# Reshaping a Nanobody Against an Iron-Sulfur Cluster Biosynthesis Protein

The target is an iron-sulfur cluster biosynthesis family protein from Bacillaceae, and the binder is a nanobody. Residues in both are numbered sequentially along the chains shown, not by an antibody scheme.

Target sequence: MYIEWTERAAEKIANKVQGKEGYLQLKYDTDGCGCVVSGVTALWLVNEPEEGTEKAETNGIPLYVEKSKMIFLDEVMKIDFVPEVNSFQLKSPNQILNPRMSYFNKI

Starting nanobody sequence: EVQLVESGGGLVQTGGSLRLSCTASGSISNFFAMGWYRQVPGTQYELVAGIWSNGGIRYEDSVKGRFTISRDNAKNTLYLQMNSLKPEDTGMYYCAGLPIGSISRSWGQGTQVTVSS

Backbone model:
């Protein structure tokens, strides 16, 4: 699994985490839908990577992903930031996995 | 831990030029991103110019055509050439870099740029 940060996304996430210690997770959140296959991705800043995560390969900024949720994701993905909607975007060559991906500070 | 040290700031007249340098204590090829940031009184930090490991370069709109970011990997140095300086360019300028494998930027201590009328 490879996840690329665009320049816009990298600048934005570095601003959001400035001065904080922790780890970034790509969270596949199912709490809002009650259905595992209808989860929503989000970026989480956490004190420790959750159990059952592993470090994805990226172009620089480290990101942890839940192993059990990788089947709902693509092998190659890109994280961008879309200024027009003030949100991150998770996409792959074949689809947009989340057009408005939120960041949460969980520290 | 990589340390960043800025130099080349000072007092200059409107229309003048300055060249800022940022020397790293280690290899700058290990940065995913490097950039120059400025803080003007009463404002937050803003990215003035950035350079990414893929060679991408971005400038803040108000400095396009006047400022040029560059780097010399052999000297572990990041540069900002500032031409046609305006009083609005006055501020503390910081070199910062995001090491590959880090979520946090390393910051220099800053160098003051003052542009007089």

All structures and binding effects described here are computed estimates, not measurements, and would need experiments to confirm them.

## G101S

The starting nanobody is the first working design. Its Gly101 sits in CDR3, where its backbone hydrogen-bonds to the backbone of the target's Gly60, in a loop. This substitution gives the position a small polar side chain.

The mutant is a far poorer predicted binder than the working design, which stays unchanged. Ser101 loses the backbone hydrogen bond and makes only slight contact with the target's Pro62. Nearby, the binder's Phe32 no longer packs on the target's Ile61, nor Ile103 on Pro62. Even a small side chain probably crowds this close approach.

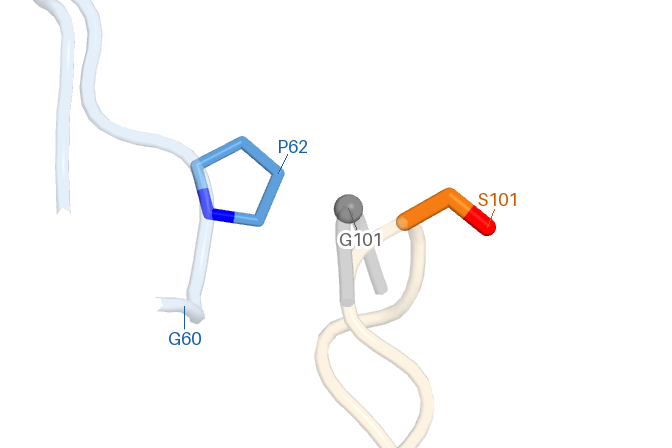
Close-up of G101S with the target's Gly60 and Pro62; the old side chain is gray, the new one orange and the target's residues blue. Only one of the repeated predictions is pictured each time, with dashes for its possible hydrogen bonds; the text goes by what most predictions agree on, which may be fewer bonds.

## I100L, G101F and S104A

Three CDR3 positions change together. In the working design, Ile100 lightly touches the target's Gly60, Gly101 makes its backbone hydrogen bond to that same glycine, and Ser104 has slight contact with the target's Lys20. The substitutions reshape one hydrophobic residue, put a large aromatic ring in place of a glycine, and remove a hydroxyl.

Together they are predicted to be strongly deleterious, and none is kept. The model gives no dependable placement for the mutant, so there are no new contacts to interpret. The bulk of Phe101 is a plausible cause, but this mutant cannot separate it from its companions.

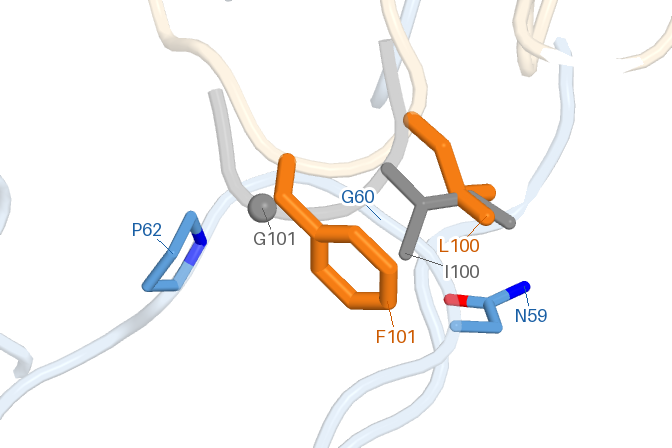
Close-up of I100L and G101F with the target's Asn59, Gly60 and Pro62.

## L98P

Leu98, also in CDR3, packs on the target's Ile61, one hydrophobic side chain against another. Proline is still nonpolar, but it is more compact and restricts the backbone.

The predicted effect is strongly negative, and the working design keeps Leu98. The mutant's position on the target cannot be modelled with confidence. A likely reason is that proline's rigid ring does not suit this point in the loop.

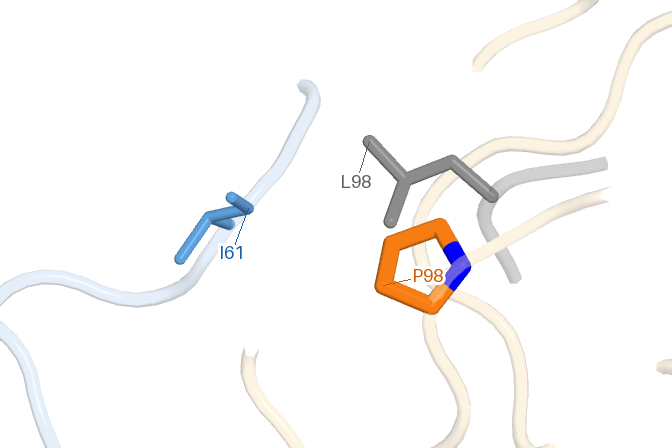
Close-up of L98P with the target's Ile61.

## G101S, I103P and R105F

G101S returns with two new partners. Ile103 packs on the target's Val17, Gly22, Leu24 and Pro62, a largely hydrophobic patch. Arg105 forms a salt bridge with the target's Glu11, hydrogen-bonds to that residue's backbone and to Asn15, and packs on Ala14. Proline now replaces the isoleucine, and an uncharged phenylalanine replaces the arginine.

The mutant ranks far worse than the working design, so all three original residues remain. No trustworthy binding pose emerges. Losing the positive charge opposite Glu11 probably contributes, although G101S is already unfavorable alone and the share of each substitution is unknown.

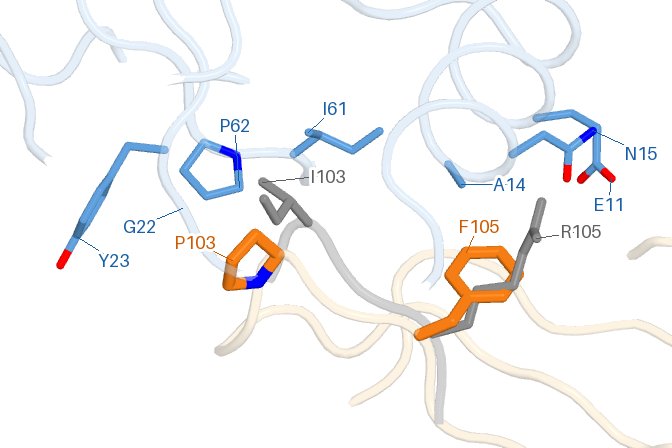
Close-up of I103P and R105F, laid onto the earlier design's pose, with the target's Glu11, Ala14, Asn15, Gly22, Tyr23, Ile61 and Pro62.

## S102L

Ser102 is a small polar CDR3 residue that grazes the target's Gly60, Ile61 and Pro62. Leucine is larger and hydrophobic.

This substitution is predicted to diminish binding greatly, and the serine stays. The whole pose moves: Leu102 lies loosely near the target's Gln95, and the binder's Arg105 loses its hydrogen bond to the backbone of Glu11. The extra bulk may be what displaces the loop.

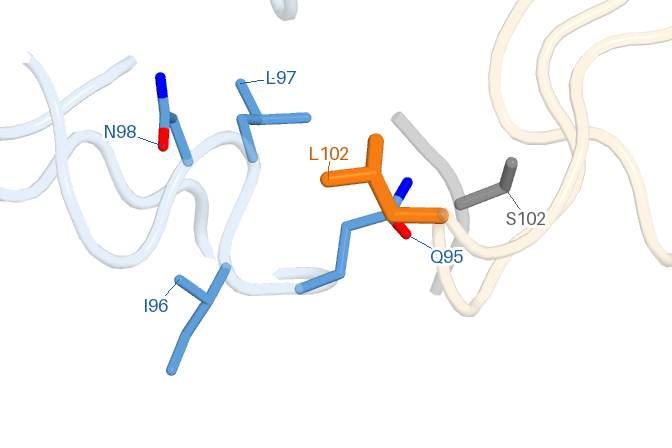
Close-up of S102L, with the old binder laid onto the new pose, showing the target's Gln95, Ile96, Leu97 and Asn98.

## S102T

The same serine, with its light contacts to the target's Gly60, Ile61 and Pro62, now becomes threonine. This keeps the hydroxyl and adds just one methyl group.

The substitution is predicted to be roughly neutral, so it is not carried forward. Thr102 lightly touches the same three target residues. The added methyl is probably small enough to be tolerated without adding a useful contact.

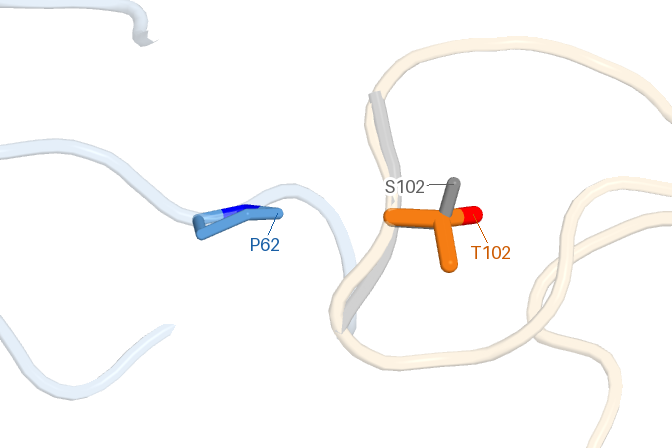
Close-up of S102T with the target's Pro62.

## I103V

Ile103 is tested alone. It packs on the target's Val17, Gly22, Leu24 and Pro62, and valine offers a similar but shorter hydrophobic side chain.

The mutant is a poorer predicted binder, though not drastically so, and the working design retains isoleucine. Val103 still packs on Val17 and Leu24 but no longer on Gly22 or Pro62. The shorter side chain probably fills this patch less completely.

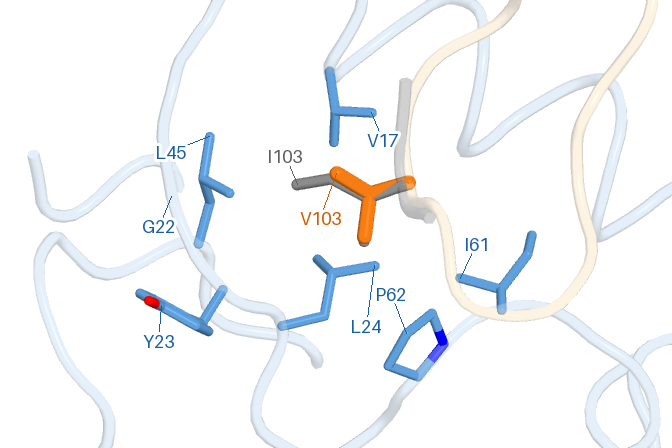
Close-up of I103V with the target's Val17, Gly22, Tyr23, Leu24, Leu45, Ile61 and Pro62.

## F32L, W52D and S102G

These substitutions span three loops. Phe32 in CDR1 packs on the target's Ala10, Asn59, Gly60 and Ile61. Trp52 in CDR2 packs on the target's Glu7, and Ser102 in CDR3 makes its light contacts with Gly60, Ile61 and Pro62. The changes give a smaller hydrophobic residue, an acidic residue and a glycine.

The combined predicted effect is strongly negative, and none of the three is adopted. The model does not settle on a reliable complex. Placing Asp52 near the target's Glu7 would bring two negative charges together, a reasonable suspect, but the other two substitutions have not been ruled out.

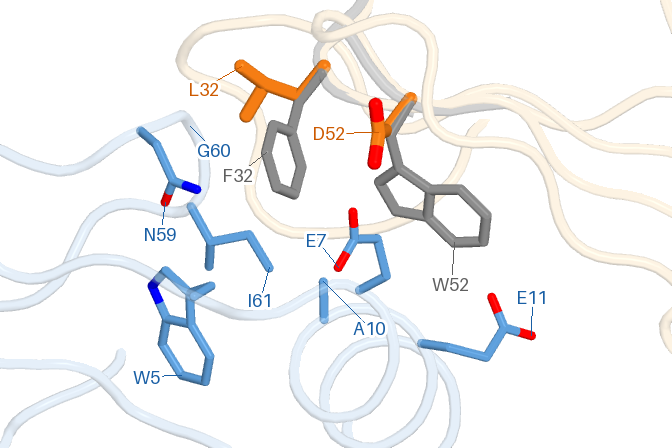
Close-up of F32L and W52D, laid onto the earlier design's pose, with the target's Trp5, Glu7, Ala10, Glu11, Asn59, Gly60 and Ile61.

## L98Y, S102P and I103V

All three changes fall in CDR3. Leu98 packs on the target's Ile61, Ser102 skims Gly60, Ile61 and Pro62, and Ile103 fills the patch around Val17, Gly22, Leu24 and Pro62. The loop gains a larger aromatic residue and a proline, while Ile103 is shortened to valine again.

The mutant ranks far worse, leaving the working design as it was. Its bound arrangement is too uncertain to supply contacts. I103V alone has a milder predicted cost, so the new partners or the combination probably add to the harm.

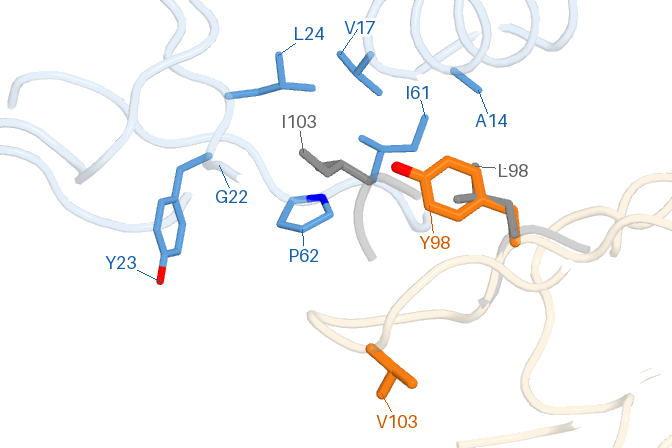
Close-up of L98Y and I103V, laid onto the earlier design's pose, with the target's Ala14, Val17, Gly22, Tyr23, Leu24, Ile61 and Pro62.

## G101P

Gly101 again provides the backbone-to-backbone hydrogen bond with the target's Gly60. Proline adds a ring at this position and has no backbone N–H.

The substitution is predicted to be highly deleterious, and glycine remains. The mutant yields no pose that can be relied on. As with G101S, added bulk where the two backbones meet is a likely problem.

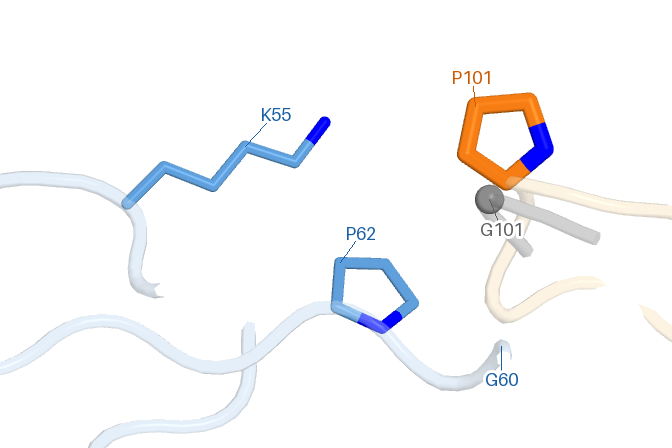
Close-up of G101P, laid onto the earlier design's pose, with the target's Lys55, Gly60 and Pro62.

## F32L, I100A and S102R

F32L reappears, replacing the aromatic ring that packs on the target's Ala10, Asn59, Gly60 and Ile61. Ile100, which lightly touches the target's Gly60, is cut back to alanine. Ser102, which brushes Gly60, Ile61 and Pro62, becomes a long, charged arginine.

As a set, these substitutions are predicted to diminish binding severely, and the working design does not take them up. Again, no convincing placement is available. The size of Arg102 may be a problem, since S102L is also unfavorable, but the contributions cannot be separated here.

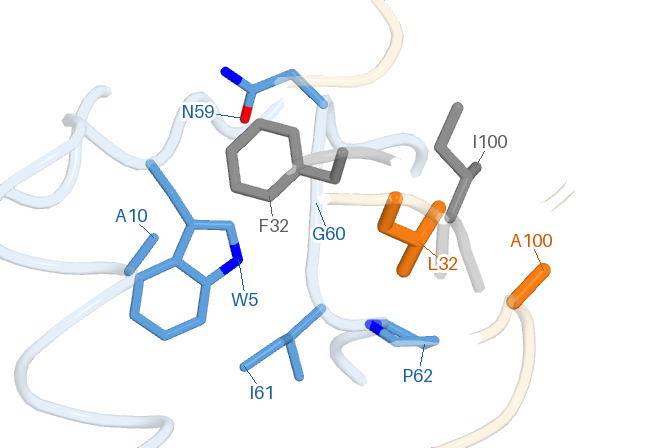
Close-up of F32L and I100A with the target's Trp5, Ala10, Asn59, Gly60, Ile61 and Pro62.

## F32L

Now the CDR1 substitution stands alone. Phe32 packs on the target's Ala10, Asn59, Gly60 and Ile61, and leucine keeps the hydrophobic character with less bulk and no ring.

The mutant is a better predicted binder, so Leu32 enters the working design. Leu32 itself packs only on Asn59 and Ile61, but its neighbors gain: the binder's Trp52 now also packs on the target's Thr6 and Ala10, and Arg58 forms a salt bridge with Glu7. Some contacts disappear, namely Leu47 with Glu11 and Ile103 with Pro62. The smaller side chain may make room for the CDR2 contacts. The two earlier failures containing F32L therefore cannot be blamed on this substitution alone.

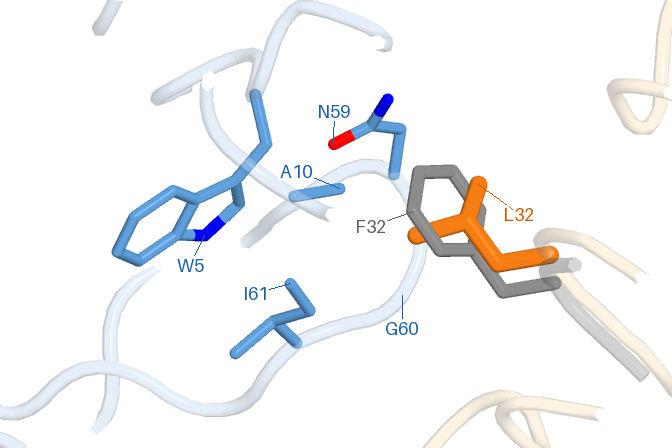
Close-up of F32L with the target's Trp5, Ala10, Asn59, Gly60 and Ile61.

## R105K

Arg105 bonds to the target's Glu11 through both a salt bridge and a hydrogen bond to its backbone, while also packing on Ala14 and hydrogen-bonding to Asn15. Lysine preserves the positive charge.

The mutant ranks worse than the updated working design, which keeps arginine. Lys105 retains the salt bridge, the Ala14 packing and the Asn15 hydrogen bond, but loses the one to Glu11's backbone. Lysine has fewer hydrogen-bonding groups than arginine, which probably explains the loss.

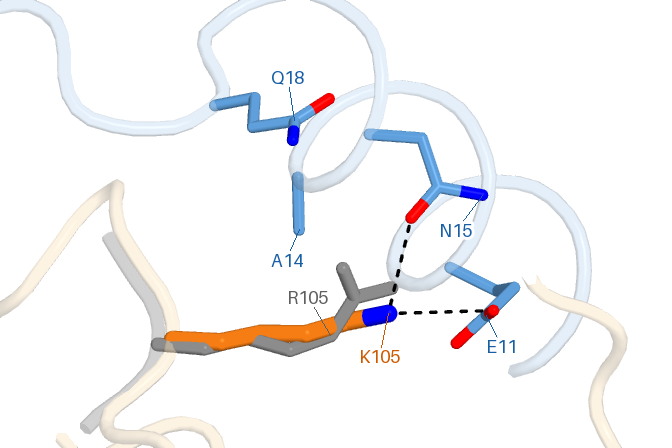
Close-up of R105K with the target's Glu11, Ala14, Asn15 and Gln18.

## L98W

Leu98 still packs on the target's Ile61. Tryptophan would offer a much larger, aromatic surface to the same residue.

The predicted effect is strongly negative, and Leu98 stays. No firm pose is found for the mutant. The large ring system probably does not fit the space that leucine occupies.

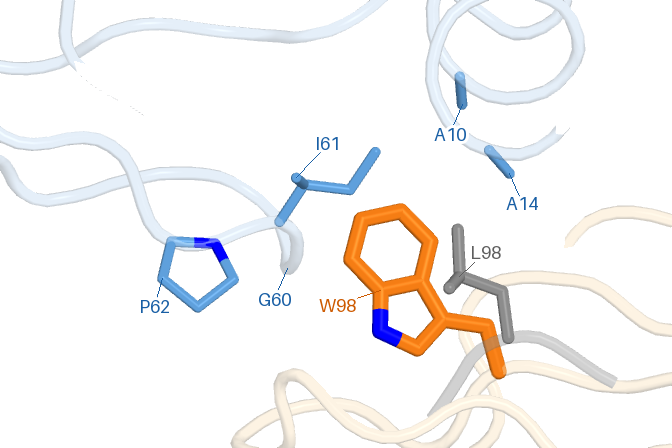
Close-up of L98W, laid onto the earlier design's pose, with the target's Ala10, Ala14, Gly60, Ile61 and Pro62.

## R105Y

Tyrosine is the next replacement for Arg105, the residue that engages the target's Glu11, Ala14 and Asn15. It can still form hydrogen bonds, but it carries no positive charge.

It is a far poorer predicted binder, and the working design holds on to arginine. The modelled complex is not reliable enough to show replacement contacts. The missing charge opposite Glu11 is the likely weakness.

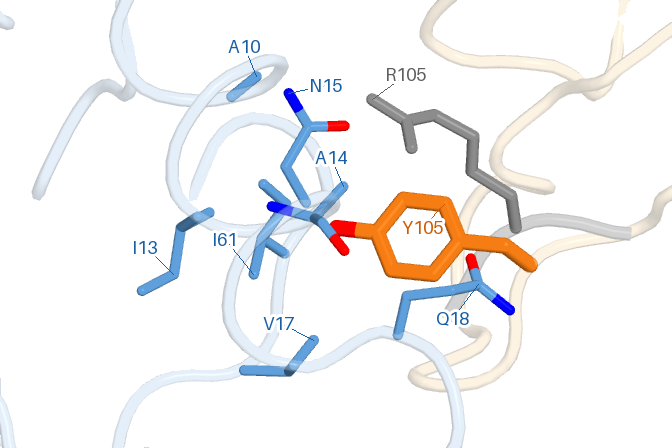
Close-up of R105Y, laid onto the earlier design's pose, with the target's Ala10, Ile13, Ala14, Asn15, Val17, Gln18 and Ile61.

## W52F

In the working design, CDR2's Trp52 packs on the target's Thr6, Glu7 and Ala10. Phenylalanine remains aromatic but is smaller.

The substitution is predicted to be beneficial, and Phe52 is carried forward. It packs on the same three target residues, so the contacts do not explain the gain. A better fit for the smaller ring is possible, but unproven.

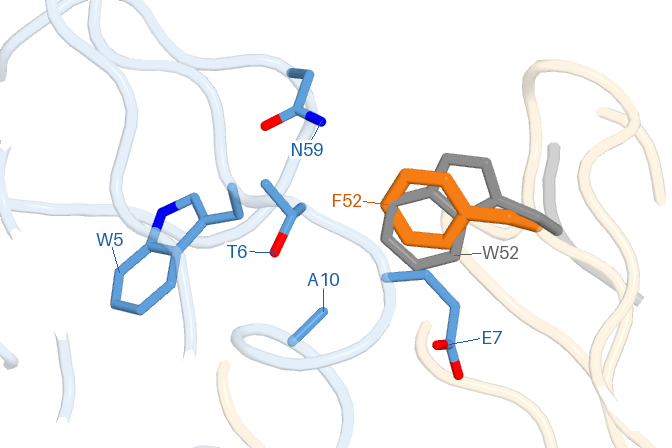
Close-up of W52F with the target's Trp5, Thr6, Glu7, Ala10 and Asn59.

## N54T, G56Y and S104H

Two CDR2 positions and one in CDR3 change together. Asn54 and Gly56 have no lasting contact with the target, while Ser104 lightly touches the target's Val17 and Lys20. The new residues are threonine, tyrosine and histidine.

This mutant is predicted to boost binding, and all three substitutions join the working design. Thr54 still makes no steady contact. Tyr56 packs on the target's Glu7, while the side chain of His104 hydrogen-bonds to the backbone of Val17 and Lys20 and also packs on Val17. These added contacts probably help, but the three were never tested separately, so none can claim the credit.

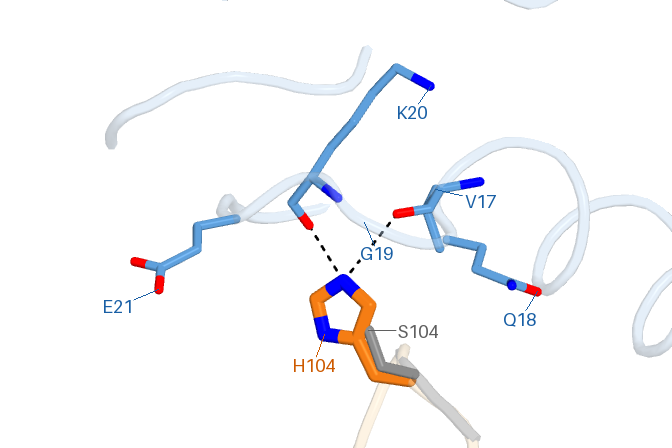
Close-up of S104H with the target's Val17, Gln18, Gly19, Lys20 and Glu21.

## The best design

The last working design is the overall best and ranks far better than the starting nanobody. It carries F32L, W52F, N54T, G56Y and S104H, and its predicted interface is modelled with confidence.

Final nanobody sequence: EVQLVESGGGLVQTGGSLRLSCTASGSISNFLAMGWYRQVPGTQYELVAGIFSTGYIRYEDSVKGRFTISRDNAKNTLYLQMNSLKPEDTGMYYCAGLPIGSIHRSWGQGTQVTVSS

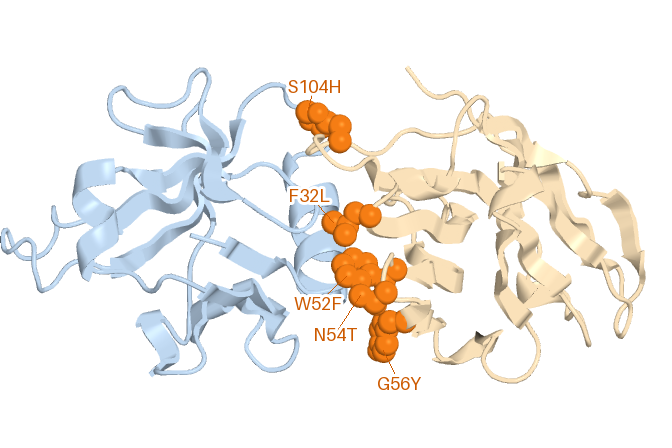
The whole final complex, with the target in pale blue, the binder in pale orange and the side chains that differ from the start as orange spheres.

## What this target wants from a binder

The predictions favor a CDR3 that approaches the target's Gly60 to Pro62 loop closely. Position 101 should stay glycine: serine and proline each fail alone, and phenylalanine fails in company. Position 98 favors leucine against Ile61, with proline and tryptophan both strongly unfavorable. Position 102 should stay small and polar, since threonine is tolerated and leucine is not; glycine, proline and arginine appear only in failed combinations.

Next to that loop, position 103 calls for a hydrophobic side chain that fills the patch around Val17 and Leu24, and isoleucine is preferred to valine. Position 105 needs a positive charge facing Glu11, with arginine better than lysine. Tyrosine fails there alone, as does phenylalanine within a combination.

In CDR1 and CDR2, more bulk is not automatically better. Leucine is favored over phenylalanine at 32, and phenylalanine over tryptophan at 52, where an acidic residue near Glu7 looks risky but was tested only alongside other changes. Tyr56 and His104 add promising contacts, to Glu7 and to the Val17 to Lys20 stretch, though their separate value is unknown. Arg58 pairs with Glu7 but also lies near the target's like-charged Arg8. Tyr37 and Leu47 both meet Glu11, but neither was varied, so the predictions give no guidance on replacing them.